# Substitutions in a minibinder against an archaeal thioredoxin family protein

The target is a thioredoxin family protein from a Thermoplasmata archaeon.

Target sequence: MDPVDLEFVGDSDWEESVLGAEGAVLVEFWSPTCAVCRVMEPRLQRVVEDLADRAAFFRVDVTEEEDLLWAYEVMSTPTFIAFRDTEPVGALYGEVDVTELENLLLDAIEGQR

Starting binder sequence: SRAERRLAFRVLLILVRLLRKHPEKPPEEIREEFKKLAYEEVKKHLGGGASEEEVREVYERVMERIKEKKKILRFRHEKIYEALQ

Modelled complex:
């Protein structure tokens, strides 16, 4: 299974890409040395395949983006945060099932209308 | 508003950057510089036509929005809360 090809974002494009999105966004806070992130890769790919037409997906390299870590209180990798309308609406930490991850994003997709 | 929520994020980043730039300073020493920069960011957002009262009103709403989101800060982020008052 090929790796998930998510766009990286940082503090310089965060406002336009994540906060400016018209719908739901899922962001993975990730690092190149994160073993659990590698475990999560196929599960994240399943979520992308299921929901890419309903949400945007981005990745943050935590070794490069400490301001974002501070702003969103990210303490570990992977951390998944779902966004809707500029606001974080939920988060999951570490190794999680596909269903949990999909439900996090579905809550953002089905949020305030 | 959506614009004010995005402004609040930019203002929060100002605080985060100040705290990270000066880890040796207590948050009360950063507070005055932060407030000055936050006020300037609000003025920039509103543009040259806004009155001082309009700027102050938006500033207060932005600061309150940041404080509401940070009421439940964990111990390790206490400096953010203290700098916000």
């Amino acid at each position: 299974m090929d790796p998930v090809d998510l766009e990286f974002v940082g503090d310089s494009d965060w406002e336009e890409s994540v906060l400016g999105a018209e719908g739901a966004v899922l962001v993975e806070f990730w690092s190149p040395t994160c073993a659990v992130c590698r475990v999560m890769e196929p599960r994240l790919q399943r979520v992308v395949e299921d929901l890419a037409d309903r949400a945007a997906f981005f990745r943050v390299d935590v070794t490069e983006e400490e301001d974002l870590l501070w702003a969103y209180e990210v303490m570990s990798t992977p951390t998944f945060i779902a966004f809707r309308d500029t606001e974080p609406v939920g988060a999951l930490y570490g190794e999680v099932d596909v269903t949990e991850l999909e439900n996090l994003l579905l809550d953002a997709i089905e949020g305030q209308r | 508003s959506r614009a004010e929520r995005r402004l609040a994020f930019r203002v929060l980043l100002i605080l985060v950057r100040l705290l990270r730039k000066h880890p040796e300073k207590p948050p009360e020493e950063i507070r005055e510089e932060f407030k000055k920069l936050a006020y300037e960011e609000v003025k920039k957002h509103l543009g040259g036509g806004a009155s001082e009262e309009e700027v102050r009103e938006v500033y207060e709403r932005v600061m309150e929005r940041i404080k509401e989101k940070k009421k439940i800060l964990r111990f390790r982020h206490e400096k953010i809360y203290e700098a916000l008052q």

All structures and binding outcomes here are computed, not measured.

Mutant 1. With R76Y and I80L, the binder's predicted affinity for the target is about the same. Loop residue 76 rests against the target's M75 as either arginine or tyrosine, and Y76 adds a backbone hydrogen bond to target E73. In helix 4, leucine only grazes the target W70 that isoleucine packed against. A small gain may offset a small loss, and the starting design stays.

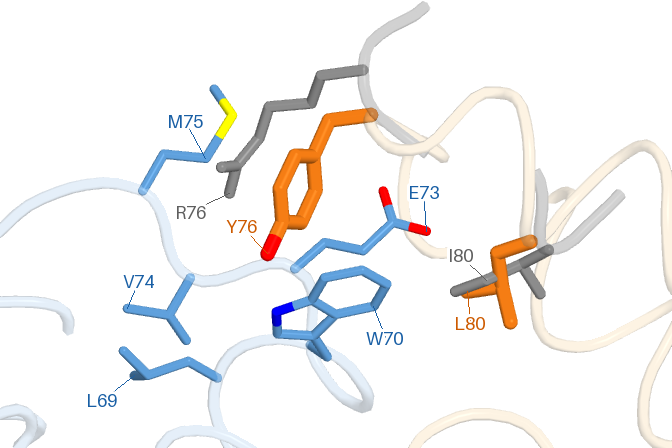
R76Y and I80L near target W70, E73 and M75, with old side chains in gray, new ones in orange and target residues in blue. Only one of the repeated predictions is pictured each time, with dashes for its possible hydrogen bonds; only those that persist from model to model count as bonds in the text.

Mutant 2. Checked in silico, R6E with L73F looks like a large downgrade. R6, in the binder's helix 1, forms a salt bridge with target E15, while loop residue L73 has no lasting contact. The mutant cannot be placed reliably on the target. Repulsion between the new glutamate and E15 is a plausible cause, though neither substitution is tested alone.

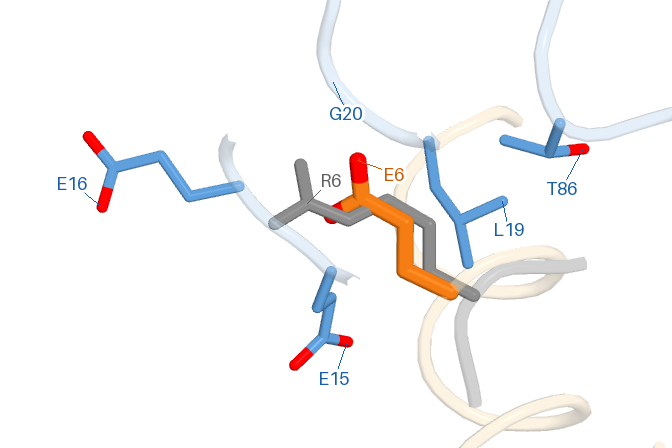
R6E beside target E15, E16 and L19.

Mutant 3. Against the best design so far, R2Y with R20D ranks far lower for predicted binding. These arginines hold opposite ends of helix 1: R2 pairs with target D85 and hydrogen-bonds to the target backbone at L19 and A21, while R20 pairs with target D67. No dependable binding arrangement emerges, perhaps because the acids lose their partners and D67 would face another acid.

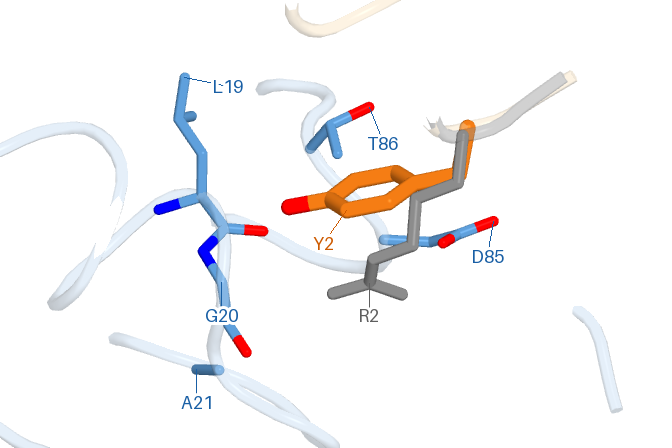
R2Y, overlaid on the earlier design's pose, near target L19, A21 and D85.

Mutant 4. The computed verdict on R6N with R74E is worse binding. Asparagine lacks the charge for R6's salt bridge to target E15, and R74E puts an acid where the binder's loop brushed target E73. Either could hurt on this acidic surface, but the mutant's placement is too uncertain to say.

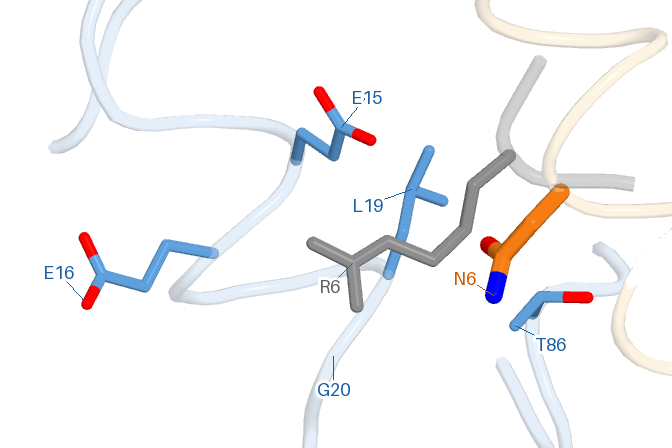
R6N beside target E15, E16 and L19.

Mutant 5. Predicted affinity falls sharply for R20H with K70M. R20 pairs with target D67, and K70, in helix 3, pairs with target E73 while hydrogen-bonding to the backbone of target A71. Methionine and a mostly neutral histidine are probably poor substitutes for those charges, although the model offers no trustworthy view of their contacts.

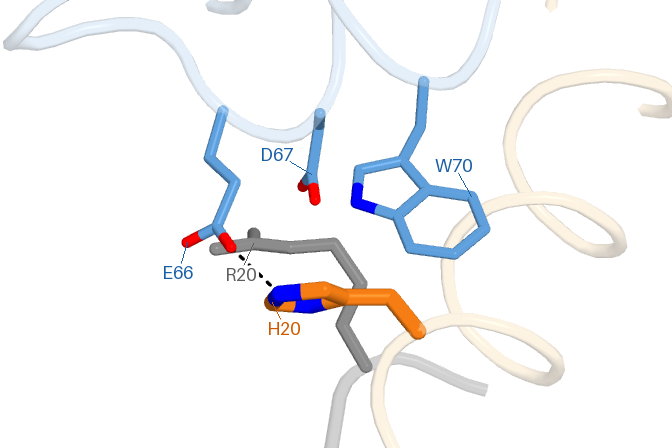
R20H near target E66, D67 and W70.

Mutant 6. In silico, R5N with R76W looks like a wash. In helix 1, N5 gives up arginine's salt bridge to target E87 but hydrogen-bonds to target T86 and E87. W76 trades target M75 for E73, while the binder's F75 picks up M75. The new contacts may compensate for the old, and neither substitution is kept.

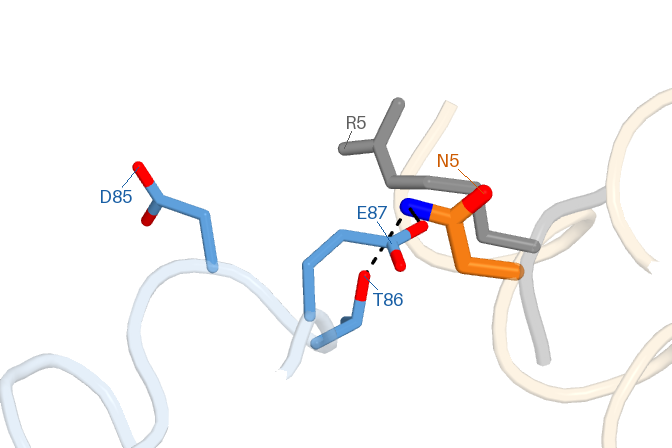
R5N beside target D85, T86 and E87.

Mutant 7. R10Q with L12M ranks far below the best design so far in modelled binding. Both sit in helix 1, where R10 forms a salt bridge with target E15 and L12 lies against target A71. Lost charge or a poorly fitting methionine could be responsible, but the predicted complex is too uncertain to distinguish them.

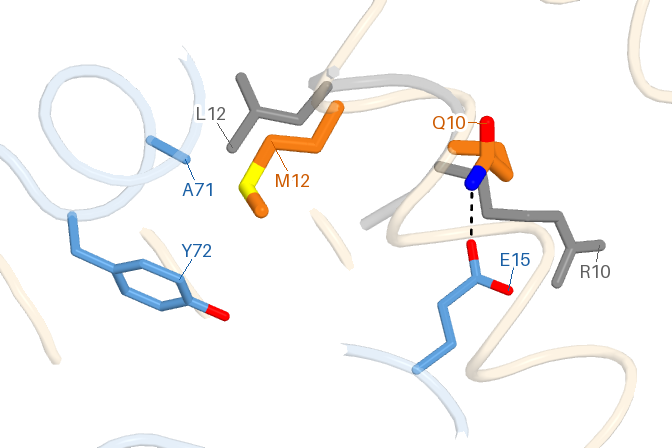
R10Q and L12M near target E15, A71 and Y72.

Mutant 8. For R6N with R20A, the verdict is much weaker predicted binding. Neither replacement can form the original salt bridges to target E15 and D67, and alanine offers little of R20's packing against target E66 and W70. The mutant has no reliable placement, consistent with these arginines helping to position helix 1.

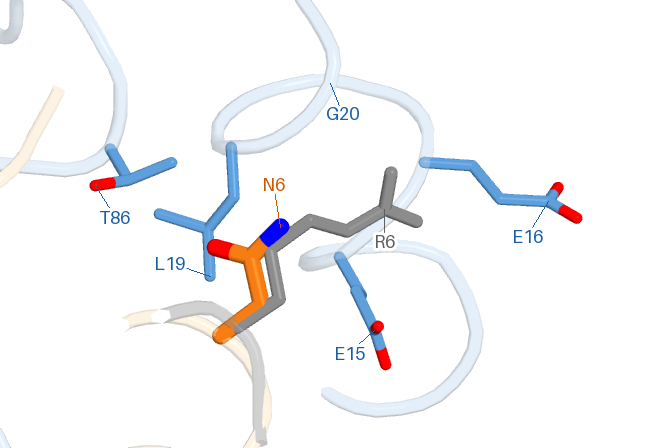
R6N, overlaid on the earlier design's pose, near target E15, E16 and L19.

Mutant 9. With R2L and V16R, expected affinity drops steeply. Leucine cannot reproduce R2's salt bridge to target D85. V16, in helix 1, nestles among target D67, W70 and A71, where arginine may be too bulky despite its attractive charge. Both explanations are tentative, since the model cannot settle where this mutant sits.

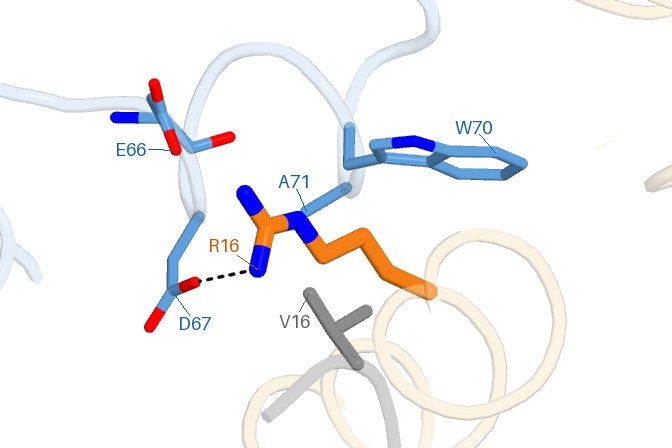
V16R among target D67, W70 and A71.

Mutant 10. Checked computationally, R76M with H77Y looks like a downgrade. In the binder's loop, M76 loses arginine's contact with target M75. Y77 leaves target W70, which histidine touched, to lie against target E73 and M75 and hydrogen-bond to the nearby backbone. These additions apparently fail to cover the losses.

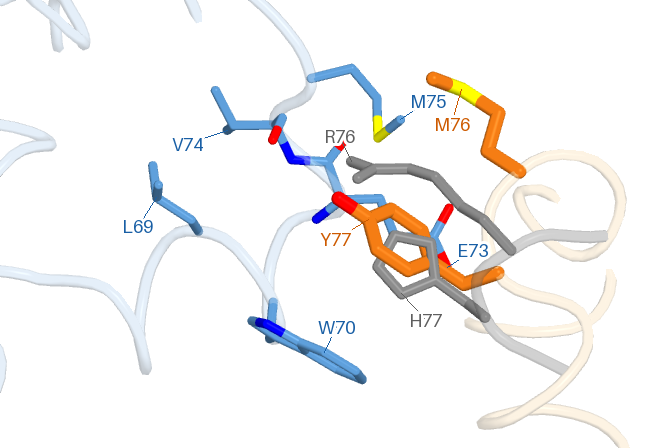
H77Y and R76M near target W70, E73, V74 and M75.

Mutant 11. Compared with the best design so far, R5K with K69I ranks far higher for predicted binding. K5 loses the salt bridge to target E87 but keeps arginine's packing and its hydrogen bond to the backbone of target D85. In helix 3, I69 packs against target P88, which lysine hardly reached, and the binder's L73 now meets target E73 and I81. Better nonpolar packing is a plausible explanation, though neither substitution is isolated. Both are carried forward.

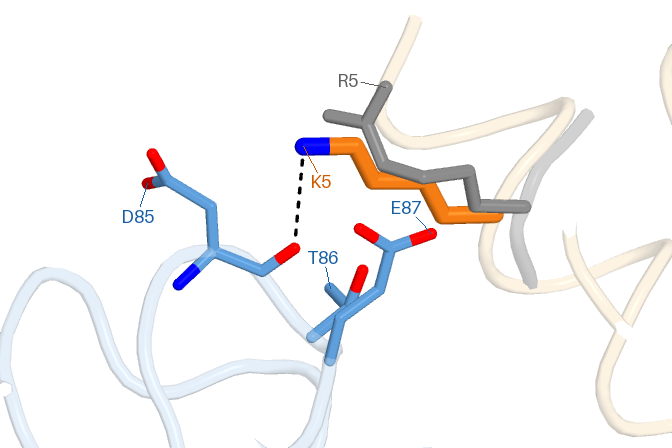
R5K beside target D85, T86 and E87.

Mutant 12. The modelled verdict on I69R with K70A is much worse binding. R69 still touches target P88 and adds a hydrogen bond to target Y72. A70, however, loses lysine's salt bridge to target E73 and its hydrogen bonds to the target backbone at W70 and A71. That loss may dominate, although position 69 also gives up its nonpolar side chain.

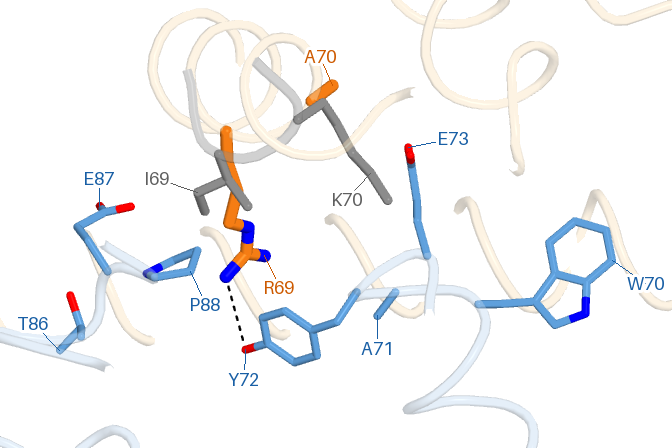
I69R and K70A near target W70, A71, Y72, E73 and P88.

Mutant 13. With K5H and R74Q, computed affinity is roughly maintained. H5 exchanges lysine's hydrogen bond to the backbone of target D85 for bonds to target T86 and E87. Loop position 74 makes no persistent contact before or after. Position 5 seems to accept various polar side chains, but the design from mutant 11 stays.

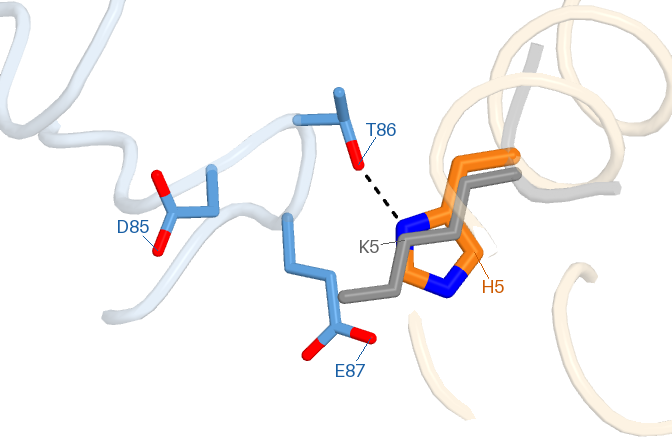
K5H beside target D85, T86 and E87.

Mutant 14. In silico, R2Y with R20I looks like a step down. Y2 keeps a hydrogen bond to the backbone of target L19, and I20 still lies against target E66 and W70. The salt bridges these positions made to target D85 and D67 are gone, which suggests that packing does not fully replace charge pairing here.

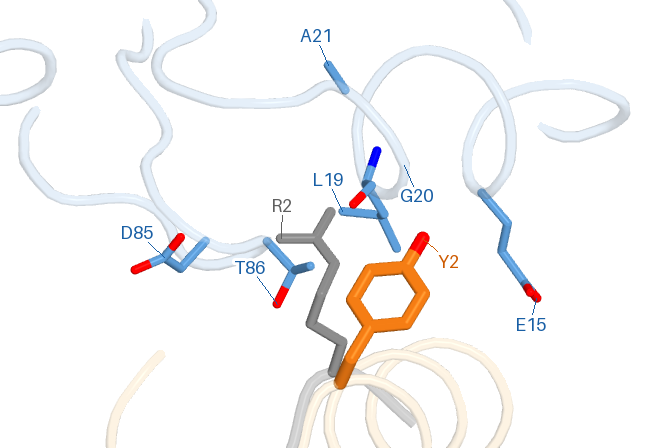
R2Y near target L19, G20, D85 and T86.

Mutant 15. F9L with R76K ranks far beneath the best design so far in predicted binding. F9, in helix 1, fills a largely hydrophobic patch formed by target W14, E15, L19, L68 and Y72, and the smaller leucine no longer reaches E15 or L68. K76 keeps a backbone hydrogen bond to target E73 but loses arginine's packing. An underfilled patch is a likely cause, and the loop may contribute.

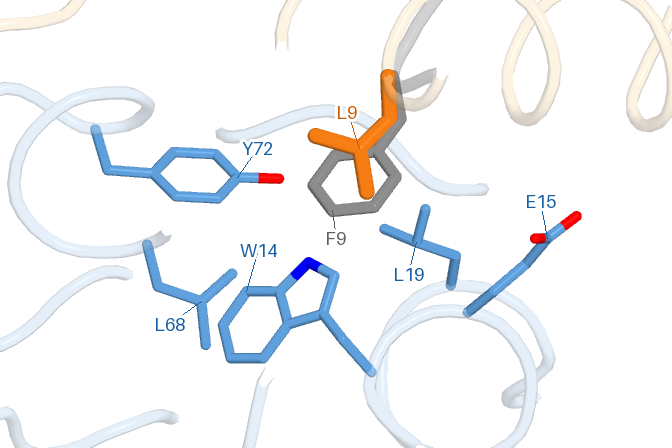
F9L among target W14, E15, L19, L68 and Y72.

Mutant 16. For L13M with H77N, the computed verdict is improved binding. In helix 1, M13 settles against target D67, which leucine only skimmed in the preceding best design. N77 keeps histidine's contacts with target W70 and E73 while releasing M75, and the binder's R6 regains its salt bridge to target E15. Methionine's flexible reach may help, but the gain belongs to the pair, and both are carried forward.

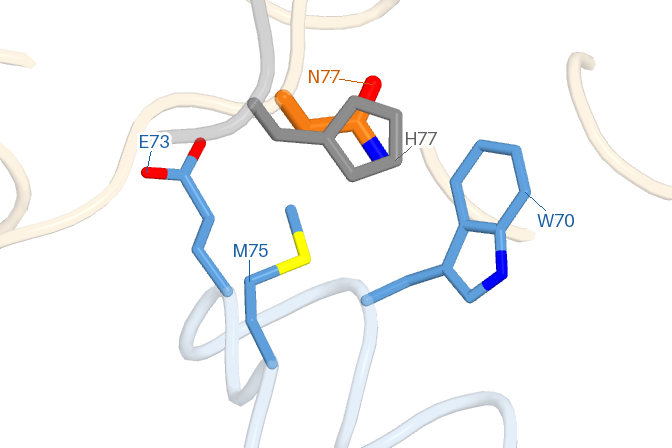
H77N near target W70, E73 and M75.

Mutant 17. With K70E and R76Y, predicted affinity decreases greatly. K70 pairs with target E73, so glutamate would bring like charges together, whereas R76 now scarcely touches the target. The mutant's own contacts cannot be modelled reliably. Since R76Y was tolerated in mutant 1, the charge reversal is the likelier cause.

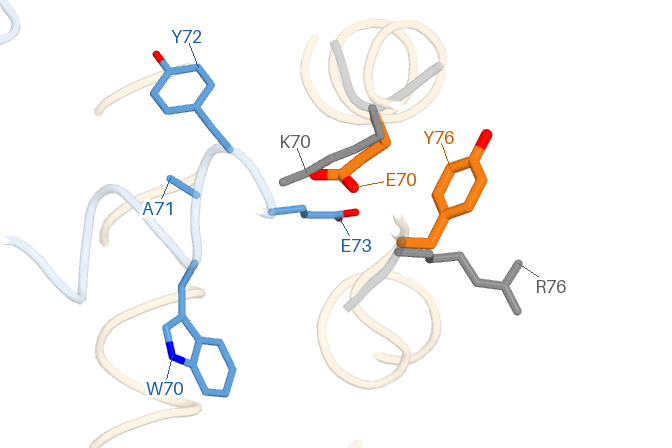
K70E and R76Y near target W70, A71, Y72 and E73.

Mutant 18. Checked in silico, K67R with E68R looks like a downgrade. Neither helix 3 position engages the target steadily, before or after. The distant salt bridge between binder R6 and target E15 disappears, but the local contacts do not explain the result.

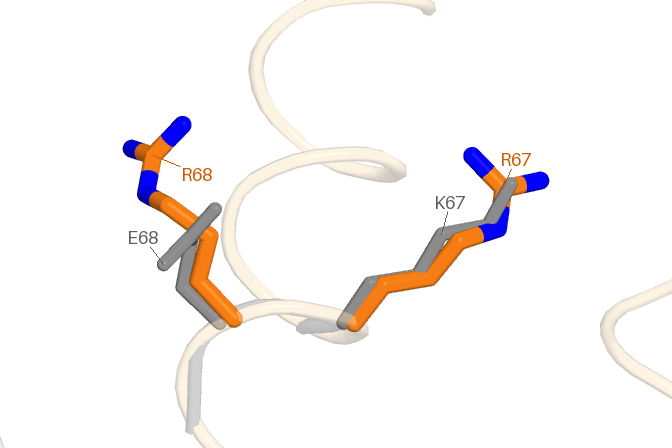
K67R and E68R, with no target residue close enough to be drawn.

The best design overall is mutant 16, which carries R5K, L13M, K69I and H77N. Its predicted binding is far better than the starting design's, and its interface is modelled with confidence.

Final binder sequence: SRAEKRLAFRVLMILVRLLRKHPEKPPEEIREEFKKLAYEEVKKHLGGGASEEEVREVYERVMERIKEIKKILRFRNEKIYEALQ

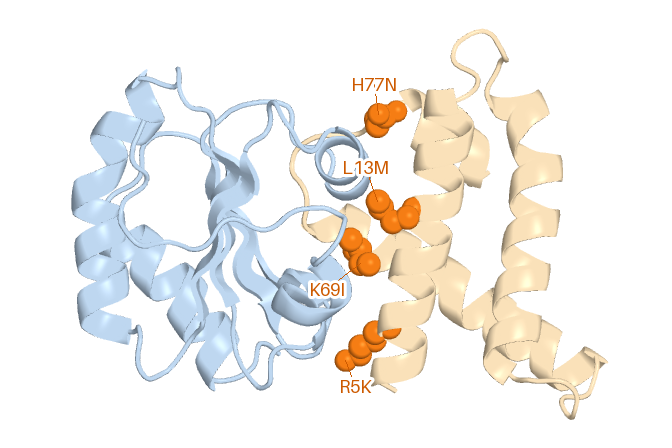
The final complex, with the target in pale blue, the binder in pale orange and side chains that differ from the start as orange spheres.

The predictions favor a binder that surrounds a hydrophobic center with positive charges. Helix 1 supplies the aromatic F9 for the patch around target W14 and Y72, while the binder's nonpolar L12, V16 and L19 cover target W70 and A71. Around them, binder R2 pairs with target D85, R6 and R10 with E15, R17 with D11 and D67, R20 with E66 and D67, and K70 with E73.

Because substitutions come in pairs, single-position preferences remain inferences. The favored combination has a nonpolar I69 against target P88, a flexible M13 against target D67, a hydrogen-bonding side chain at position 5, and a compact polar N77 that stays on target W70. Binder positions 5, 74 and 76 tolerate some variation. The predictions argue against shrinking F9, crowding position 16, and, most consistently, removing or reversing the positive charges at binder positions 2, 6, 20 and 70.